# Stepwise replacements in a minibinder for a Streptomyces CN hydrolase domain

The target was a CN hydrolase domain-containing protein from an unclassified Streptomyces.

Target sequence: MSTITGSFITVGVLNRYECEFPPLHQYLAEHGAQIVLGPTAADGHFRLADGTMSRVPYQDATRHIIPAMASVWRLFVAYANRRGWEQVPAGAWQYQGNSGIWGPDGEPRVVATAEDRHQGCLLIADCLPVAIPPFSPEGHHLTDNRLALNPVLRPAR

Starting minibinder: MEDKLRIFVLTPNSKEELIEQLKEIAKENPDYSIVAVAYDDDDDDDDDVAVLVVLAPKKGNIKVIEV

Folding the sequences together gives this model.
Amino acid sequence: MSTITGSFITVGVLNRYECEFPPLHQYLAEHGAQIVLGPTAADGHFRLADGTMSRVPYQDATRHIIPAMASVWRLFVAYANRRGWEQVPAGAWQYQGNSGIWGPDGEPRVVATAEDRHQGCLLIADCLPVAIPPFSPEGHHLTDNRLALNPVLRPAR
Amino acid sequence: MEDKLRIFVLTPNSKEELIEQLKEIAKENPDYSIVAVAYDDDDDDDDDVAVLVVLAPKKGNIKVIEV
């Protein structure tokens, strides 16, 4: 038997609204993901056919959800959202353009500016993936969250 | 040489712009390979996509998990 020495980097993908569900980030982290890619098309505003704007915008996942998932699961999370308007029979959606990349400390490495949300962007971040072993003290956040979140799914004997 | 990844977010206005951006990324990062491209496609129009590109050093192995 031979062994191969090399570096392995595991990347996960959550599409659209999947980025907003903590159990999906947990699943990827539990399977060794170090980076989550979240391509999405999340609108923020809706313009009705009569020209009025919706008063209840779709939530901005990057305010709380995305940074928290990066921090809790020790992931780089890269979130890419469309920008501009899409026409539909009932009116038009305006995409949020709120793209960014967050590190495993939950802090942004780069986020779209207000101009980027309208003009488009090229965001770049260098990422050193964090290795979090499931059973080490340095990785206790990942292990403790699994136990706290899944006692019914993985009952101890 | 650094053992780091580079992650790009692109919001091209057209498929032609996307291709040129990918070519530019490859040209400017000769020690890296593009190892993942993820995007959200809708039913009507691919031109206004948000695209994620991951570059890894040419020396290394990449494992991709799709969900």

All structures and binding effects below were predicted by computation, and none was measured experimentally.

## Step 1: D3L, F8E, I62F

In the starting binder, Asp3 grazed target Leu128, Phe8 lay on a strand against target Leu122 and Ile124, and Ile62 touched target Ile9. Replacing all three was predicted to be severely damaging.

Leu3 found no lasting partner, Phe62 moved to target Val11, and Glu8 kept the old neighbours. A carboxylate against these hydrophobic side chains was a plausible cause, though it was not tested alone.

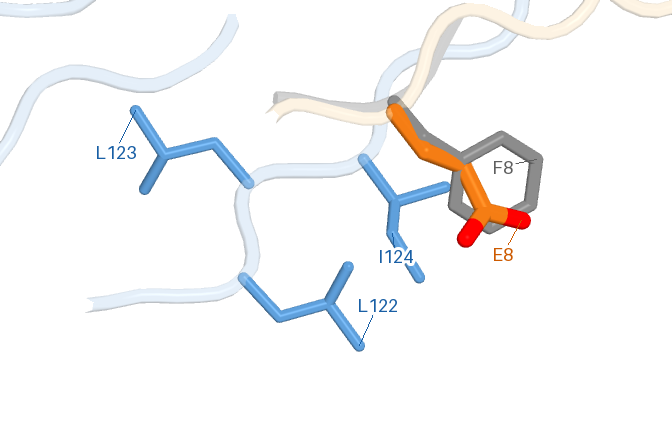
F8E beside target Leu122 and Ile124, with the old side chain gray, the new one orange and target residues blue. In every panel, a dashed line is a polar contact in that particular model; the description keeps to bonds found in a majority of the models.

## Step 2: L10M

Binder Leu10, further along the same strand, rested against target Leu122. Methionine was predicted to be tolerated, with no clear gain, so the starting design remained the incumbent.

Met10 kept that contact, suggesting that either hydrophobic side chain could cover the spot.

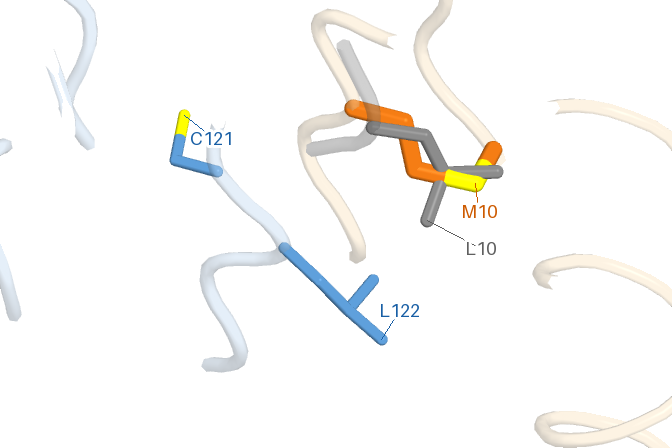
L10M beside target Cys121 and Leu122.

## Step 3: I7W, D48Y, V67F

Binder Ile7 sat among target Ile35, Ile101 and Cys127, with its backbone bonded to Ala125. The backbone of binder Asp48 hydrogen-bonded to target Arg82, and the terminal Val67 touched target Leu28. The prediction for three aromatic replacements was heavily damaging.

No reliable bound arrangement emerged, leaving no contacts to interpret. Tryptophan may have been too bulky for the space around position 7, but the other replacements could have contributed.

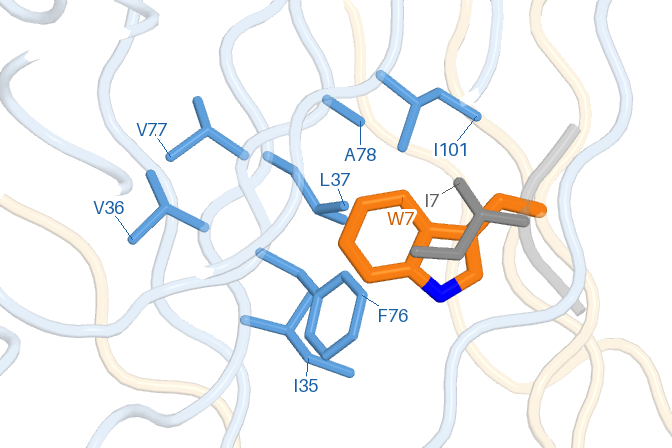
I7W with target Ile35, Leu37, Ala78 and Ile101.

## Step 4: T11D, L52E, V64T

Binder Thr11, in a loop, hydrogen-bonded to target Cys121 and Arg83. Binder Leu52, on the third strand, covered target Leu37, Gly38, Pro39, Ala78 and Ala80, while Val64 brushed target Val11. Together, the replacements were predicted to be damaging.

Asp11 formed a salt bridge with target Arg83 but lost the backbone pairing with Cys121, and Thr64 had no stable contact. Glu52 hydrogen-bonded to the target backbone at Gly38 and Ala80. Those bonds may not have repaid the cost of burying a charge in a nonpolar patch.

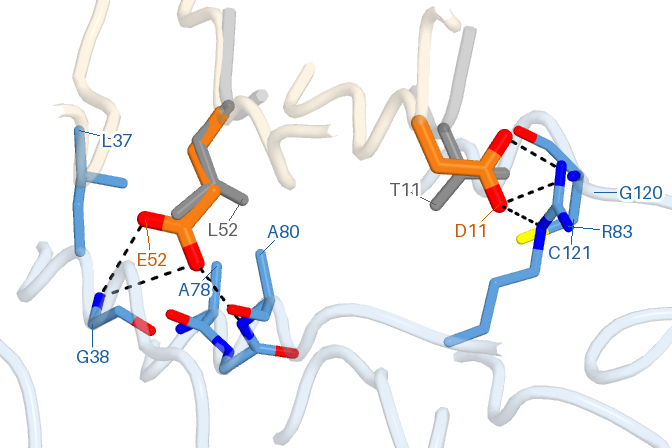
L52E and T11D with target Leu37, Gly38, Ala80, Arg83 and Cys121.

## Step 5: R6K

On the binder's first strand, Arg6 formed a salt bridge with target Asp126. Lysine proved tolerated in the prediction but did not displace the incumbent.

Lys6 only skimmed target Ala125 and Asp126. The lost bridge apparently mattered little, as is common for ion pairs exposed to water.

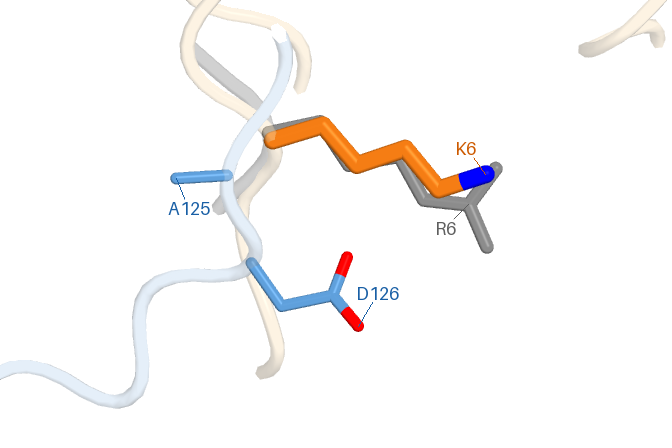
R6K beside target Ala125 and Asp126.

## Step 6: D42E

Asp42, in the binder's acidic loop, paired with target Arg82. Lengthening it was predicted to be tolerated, and the incumbent stood.

Glu42 paired with target Arg16 instead. Trading one arginine for another probably left the electrostatic balance much the same.

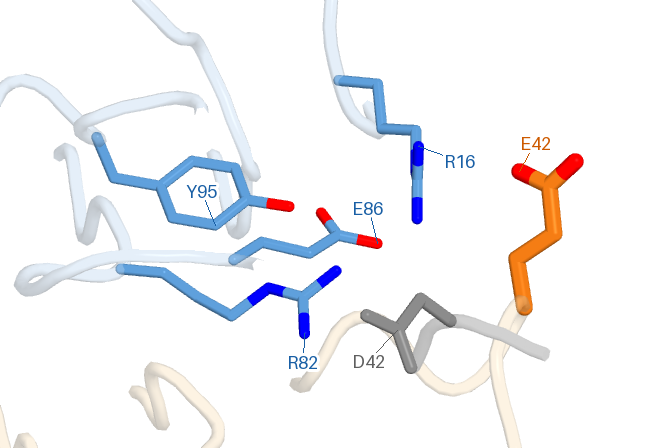
D42E with target Arg16 and Arg82.

## Step 7: I7Y, L10M, N61E

Binder Ile7 contacted target Ile35, Ile101 and Cys127, Leu10 touched target Leu122, and Asn61 paired through its backbone with target Ser7. This set was predicted to be severely damaging.

The complex could not be modelled with confidence. Since L10M had been tolerated alone, suspicion fell on the other two. The result echoed step 3, which also put a large ring at position 7, although neither step isolated it.

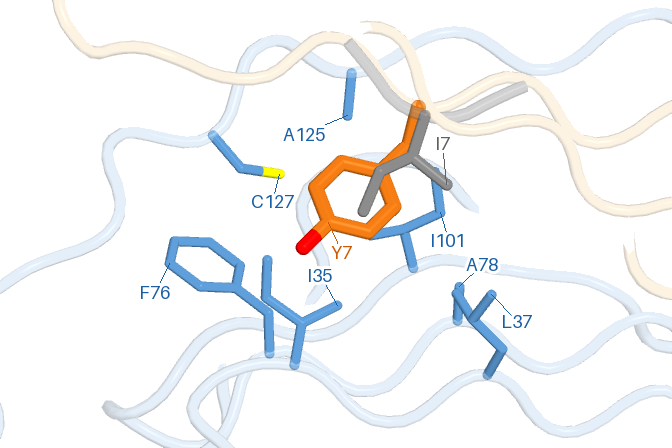
I7Y with target Ile35, Ala78, Ile101 and Cys127.

## Step 8: D3G, K4L, F8Y

Near the binder's N-terminus, Asp3 grazed target Leu128, and Lys4 touched Leu128 while forming a salt bridge with Asp126. Binder Phe8 covered target Leu122 and Ile124. The combination was predicted to be advantageous, and all three replacements entered the new incumbent.

Gly3 lightly touched target Cys127 through Pro129. Leu4 gave up the salt bridge but lay along Asp126, Cys127 and Leu128, while Tyr8 kept the ring's contacts and binder Arg6 reached target Ile124. Better nonpolar coverage may explain the gain, but no single replacement could be credited.

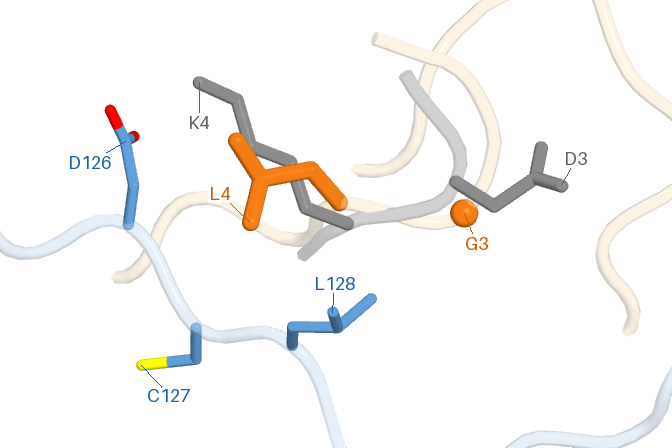
K4L and D3G beside target Asp126, Cys127 and Leu128.

## Step 9: Y8V, D43E, A50S

Binder Tyr8 covered target Leu122 and Ile124, Asp43 had no regular partner, and Ala50 nestled against target Ala80, Asn81 and Arg82. Changing them was predicted to be damaging.

Val8 reached the same residues with less surface, and Glu43 stayed unengaged. Ser50 hydrogen-bonded to the target backbone at Thr40 and Ala80 but lost Arg82. The missing ring or the cost of stripping water from serine could have been responsible.

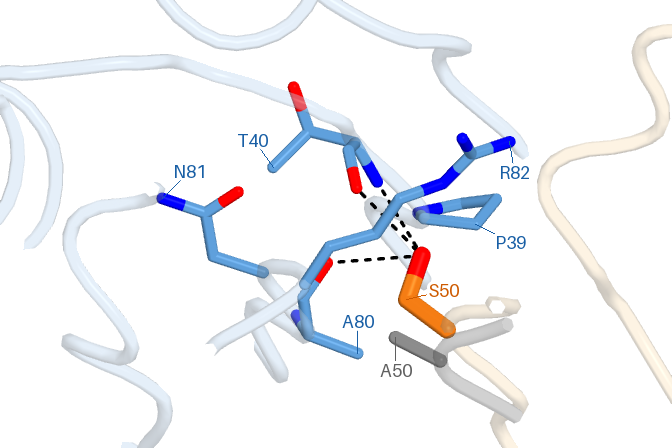
A50S with target Thr40, Ala80, Asn81 and Arg82.

## Step 10: N61K

Binder Asn61 began the fourth strand, its backbone paired with target Ser7. Lysine here was predicted to be advantageous and was carried forward.

Lys61 paired with the backbone of target Ile9 instead. Further along, binder Ile65 gained target Leu28 and Val67 gained Leu24, while Ile62 lost Ile9. The lysine formed no salt bridge, so the benefit probably came from a shifted strand whose tail sat better against the target's helix.

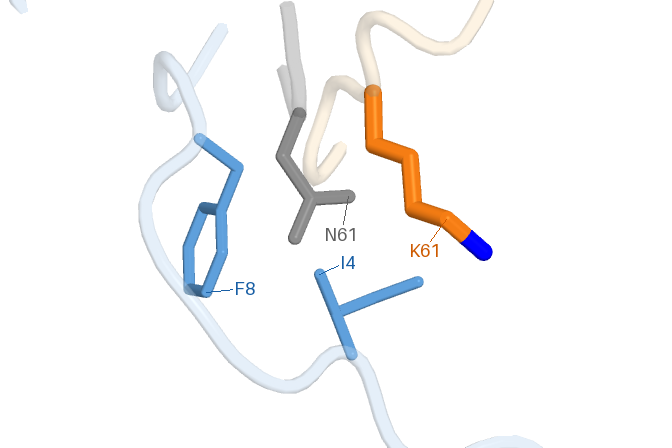
N61K near target Ile4 and Phe8, with the old binder laid onto the new pose.

## Step 11: L4V

Binder Leu4 lay along target Asp126, Cys127 and Leu128. Shortening it to valine was predicted to be tolerated, leaving the incumbent in place.

Val4 lost Cys127 but kept the other neighbours, so a smaller hydrophobic group seemed sufficient.

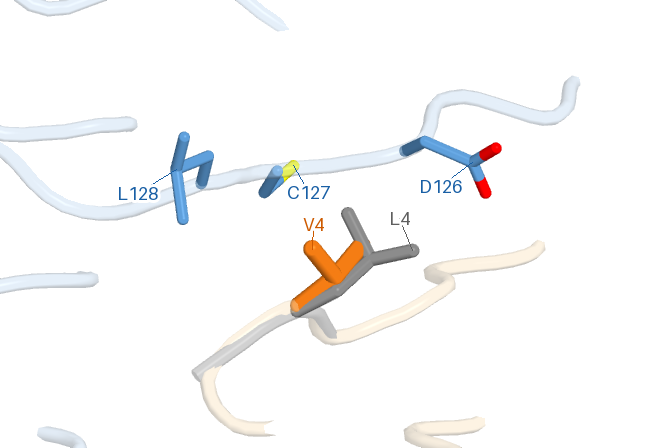
L4V beside target Asp126, Cys127 and Leu128.

## Step 12: D48E, K63V, V67H

Binder Asp48 had slight contact with target Arg82. Lys63 touched target Phe8 and paired with the backbone of Ile9 and Val11, while binder Val67 sat among target Leu14, Leu24, Tyr27 and Leu28. The three replacements came out as damaging in the prediction.

Glu48 gained a salt bridge with target Arg83, and Val63 kept the pairing while adding target Ile4 and Thr10. His67, however, lost Leu14 and Leu28. A polar ring may have suited this leucine-rich patch poorly, though its effect was not separated from the others.

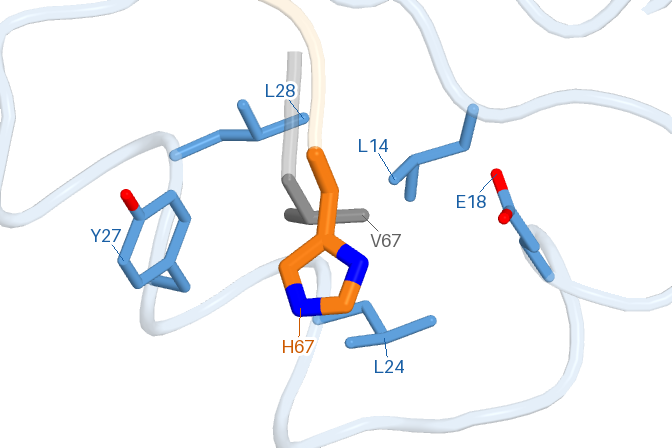
V67H with target Leu14, Leu24, Tyr27 and Leu28.

## Step 13: Y39F

Tyr39, on the binder's second strand, made glancing contact with target Pro39. Removing its hydroxyl was predicted to be tolerated, and the incumbent was retained.

Phe39 was equally peripheral, suggesting that the hydroxyl contributed little.

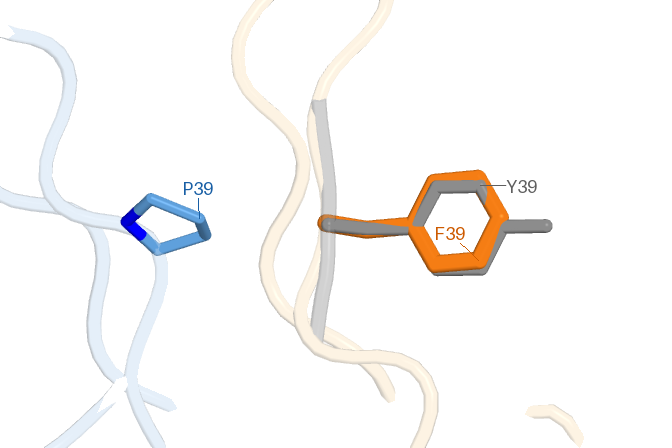
Y39F near target Pro39.

## Step 14: G60Q

Binder Gly60, in the loop before the fourth strand, had no persistent contact with the target. Glutamine was predicted to be advantageous and joined the incumbent.

Gln60 hydrogen-bonded to the backbone of target Ser7 and leaned against Ile9. Binder Lys61 gained target Phe8, and Ile62 moved from target Val11 back to Ile9. The added side chain probably helped secure the start of the strand.

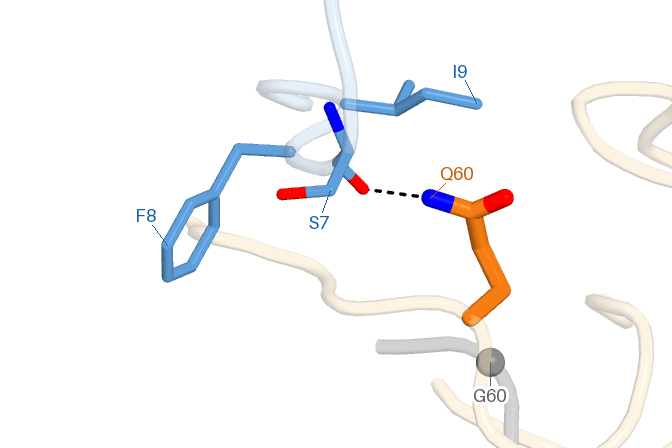
G60Q beside target Ser7, Phe8 and Ile9.

## Step 15: K61T

Binder Lys61 touched target Phe8 and paired with the backbone of Ile9. With threonine predicted to be tolerated but no better, lysine stayed.

Thr61 preserved both interactions, supporting the inference that this position depended more on strand placement than on positive charge.

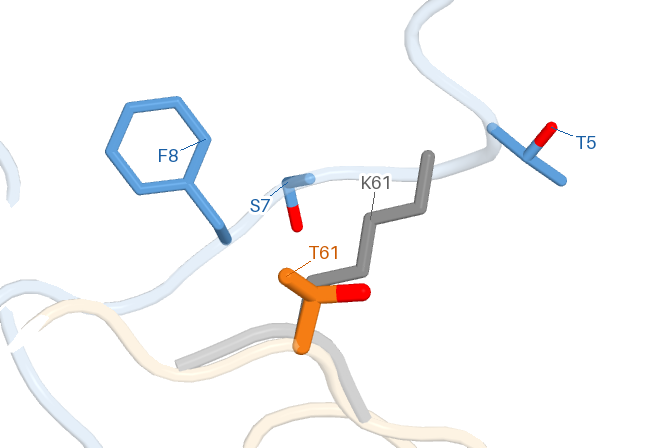
K61T near target Thr5, Ser7 and Phe8.

## Step 16: Y8T, D48E, V67I

Binder Tyr8 covered target Leu122 and Ile124, Asp48 formed a salt bridge with target Arg82, and Val67 sat among target Leu14, Leu24, Tyr27 and Leu28. These replacements were predicted to be damaging, so the incumbent held.

Thr8 and Ile67 kept their neighbours, whereas Glu48 held Arg82 only through a backbone hydrogen bond. Binder Leu4 lost target Cys127, and Ile7 lost Ala78. A smaller side chain at position 8 may have loosened the first strand, but D48E had also appeared in a damaging set before, leaving the cause open.

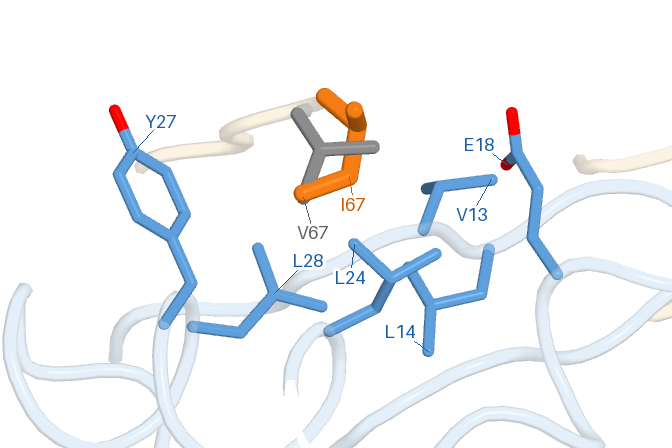
V67I with target Leu14, Leu24, Tyr27 and Leu28.

## The final design

The best design came from step 14 and carried D3G, K4L, F8Y, G60Q and N61K. It was predicted to bind far better than the start, with a confidently modelled interface.

Final minibinder: MEGLLRIYVLTPNSKEELIEQLKEIAKENPDYSIVAVAYDDDDDDDDDVAVLVVLAPKKQKIKVIEV

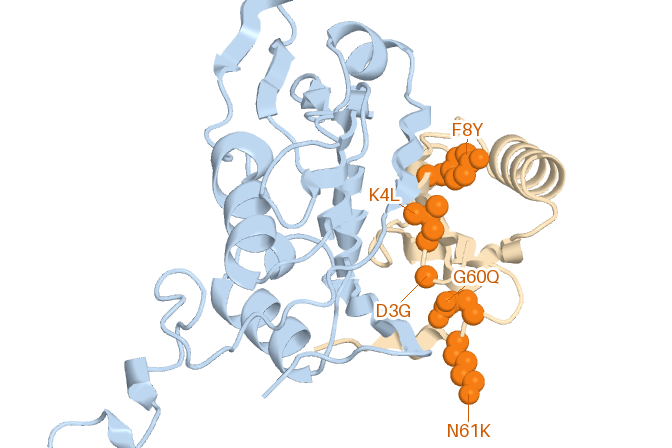
The final complex, with the target pale blue, the binder pale orange and side chains differing from the start as orange spheres.

## What the predictions favor for this target

The predictions favor a binder that pairs backbones with two target strands: binder residues 5 to 11 along target Cys121 to Cys127, and binder residues 61 to 65 along target Ile9 to Val13. Glutamine at binder position 60 helped, and lysine or threonine served at 61.

Between and beside these strands, the models favor aliphatic side chains. Binder Ile7, Val9 and Leu52 covered the surface formed by target Ile35, Leu37, Ala78, Ala80 and Ile101, while Ile65 and Val67 met the helix bearing Leu28. The best design had an aromatic ring at position 8 over target Leu122 and Ile124, and leucine or valine served at position 4. Acidic binder residues 40, 42 and 48 complemented target Arg16 and Arg82, although new salt bridges did not guarantee a gain.

The predictions argue against large rings at binder position 7, acidic or small side chains at 8, a charge at 52 and histidine at 67. Each appeared only alongside other replacements, so these cautions remain inferences.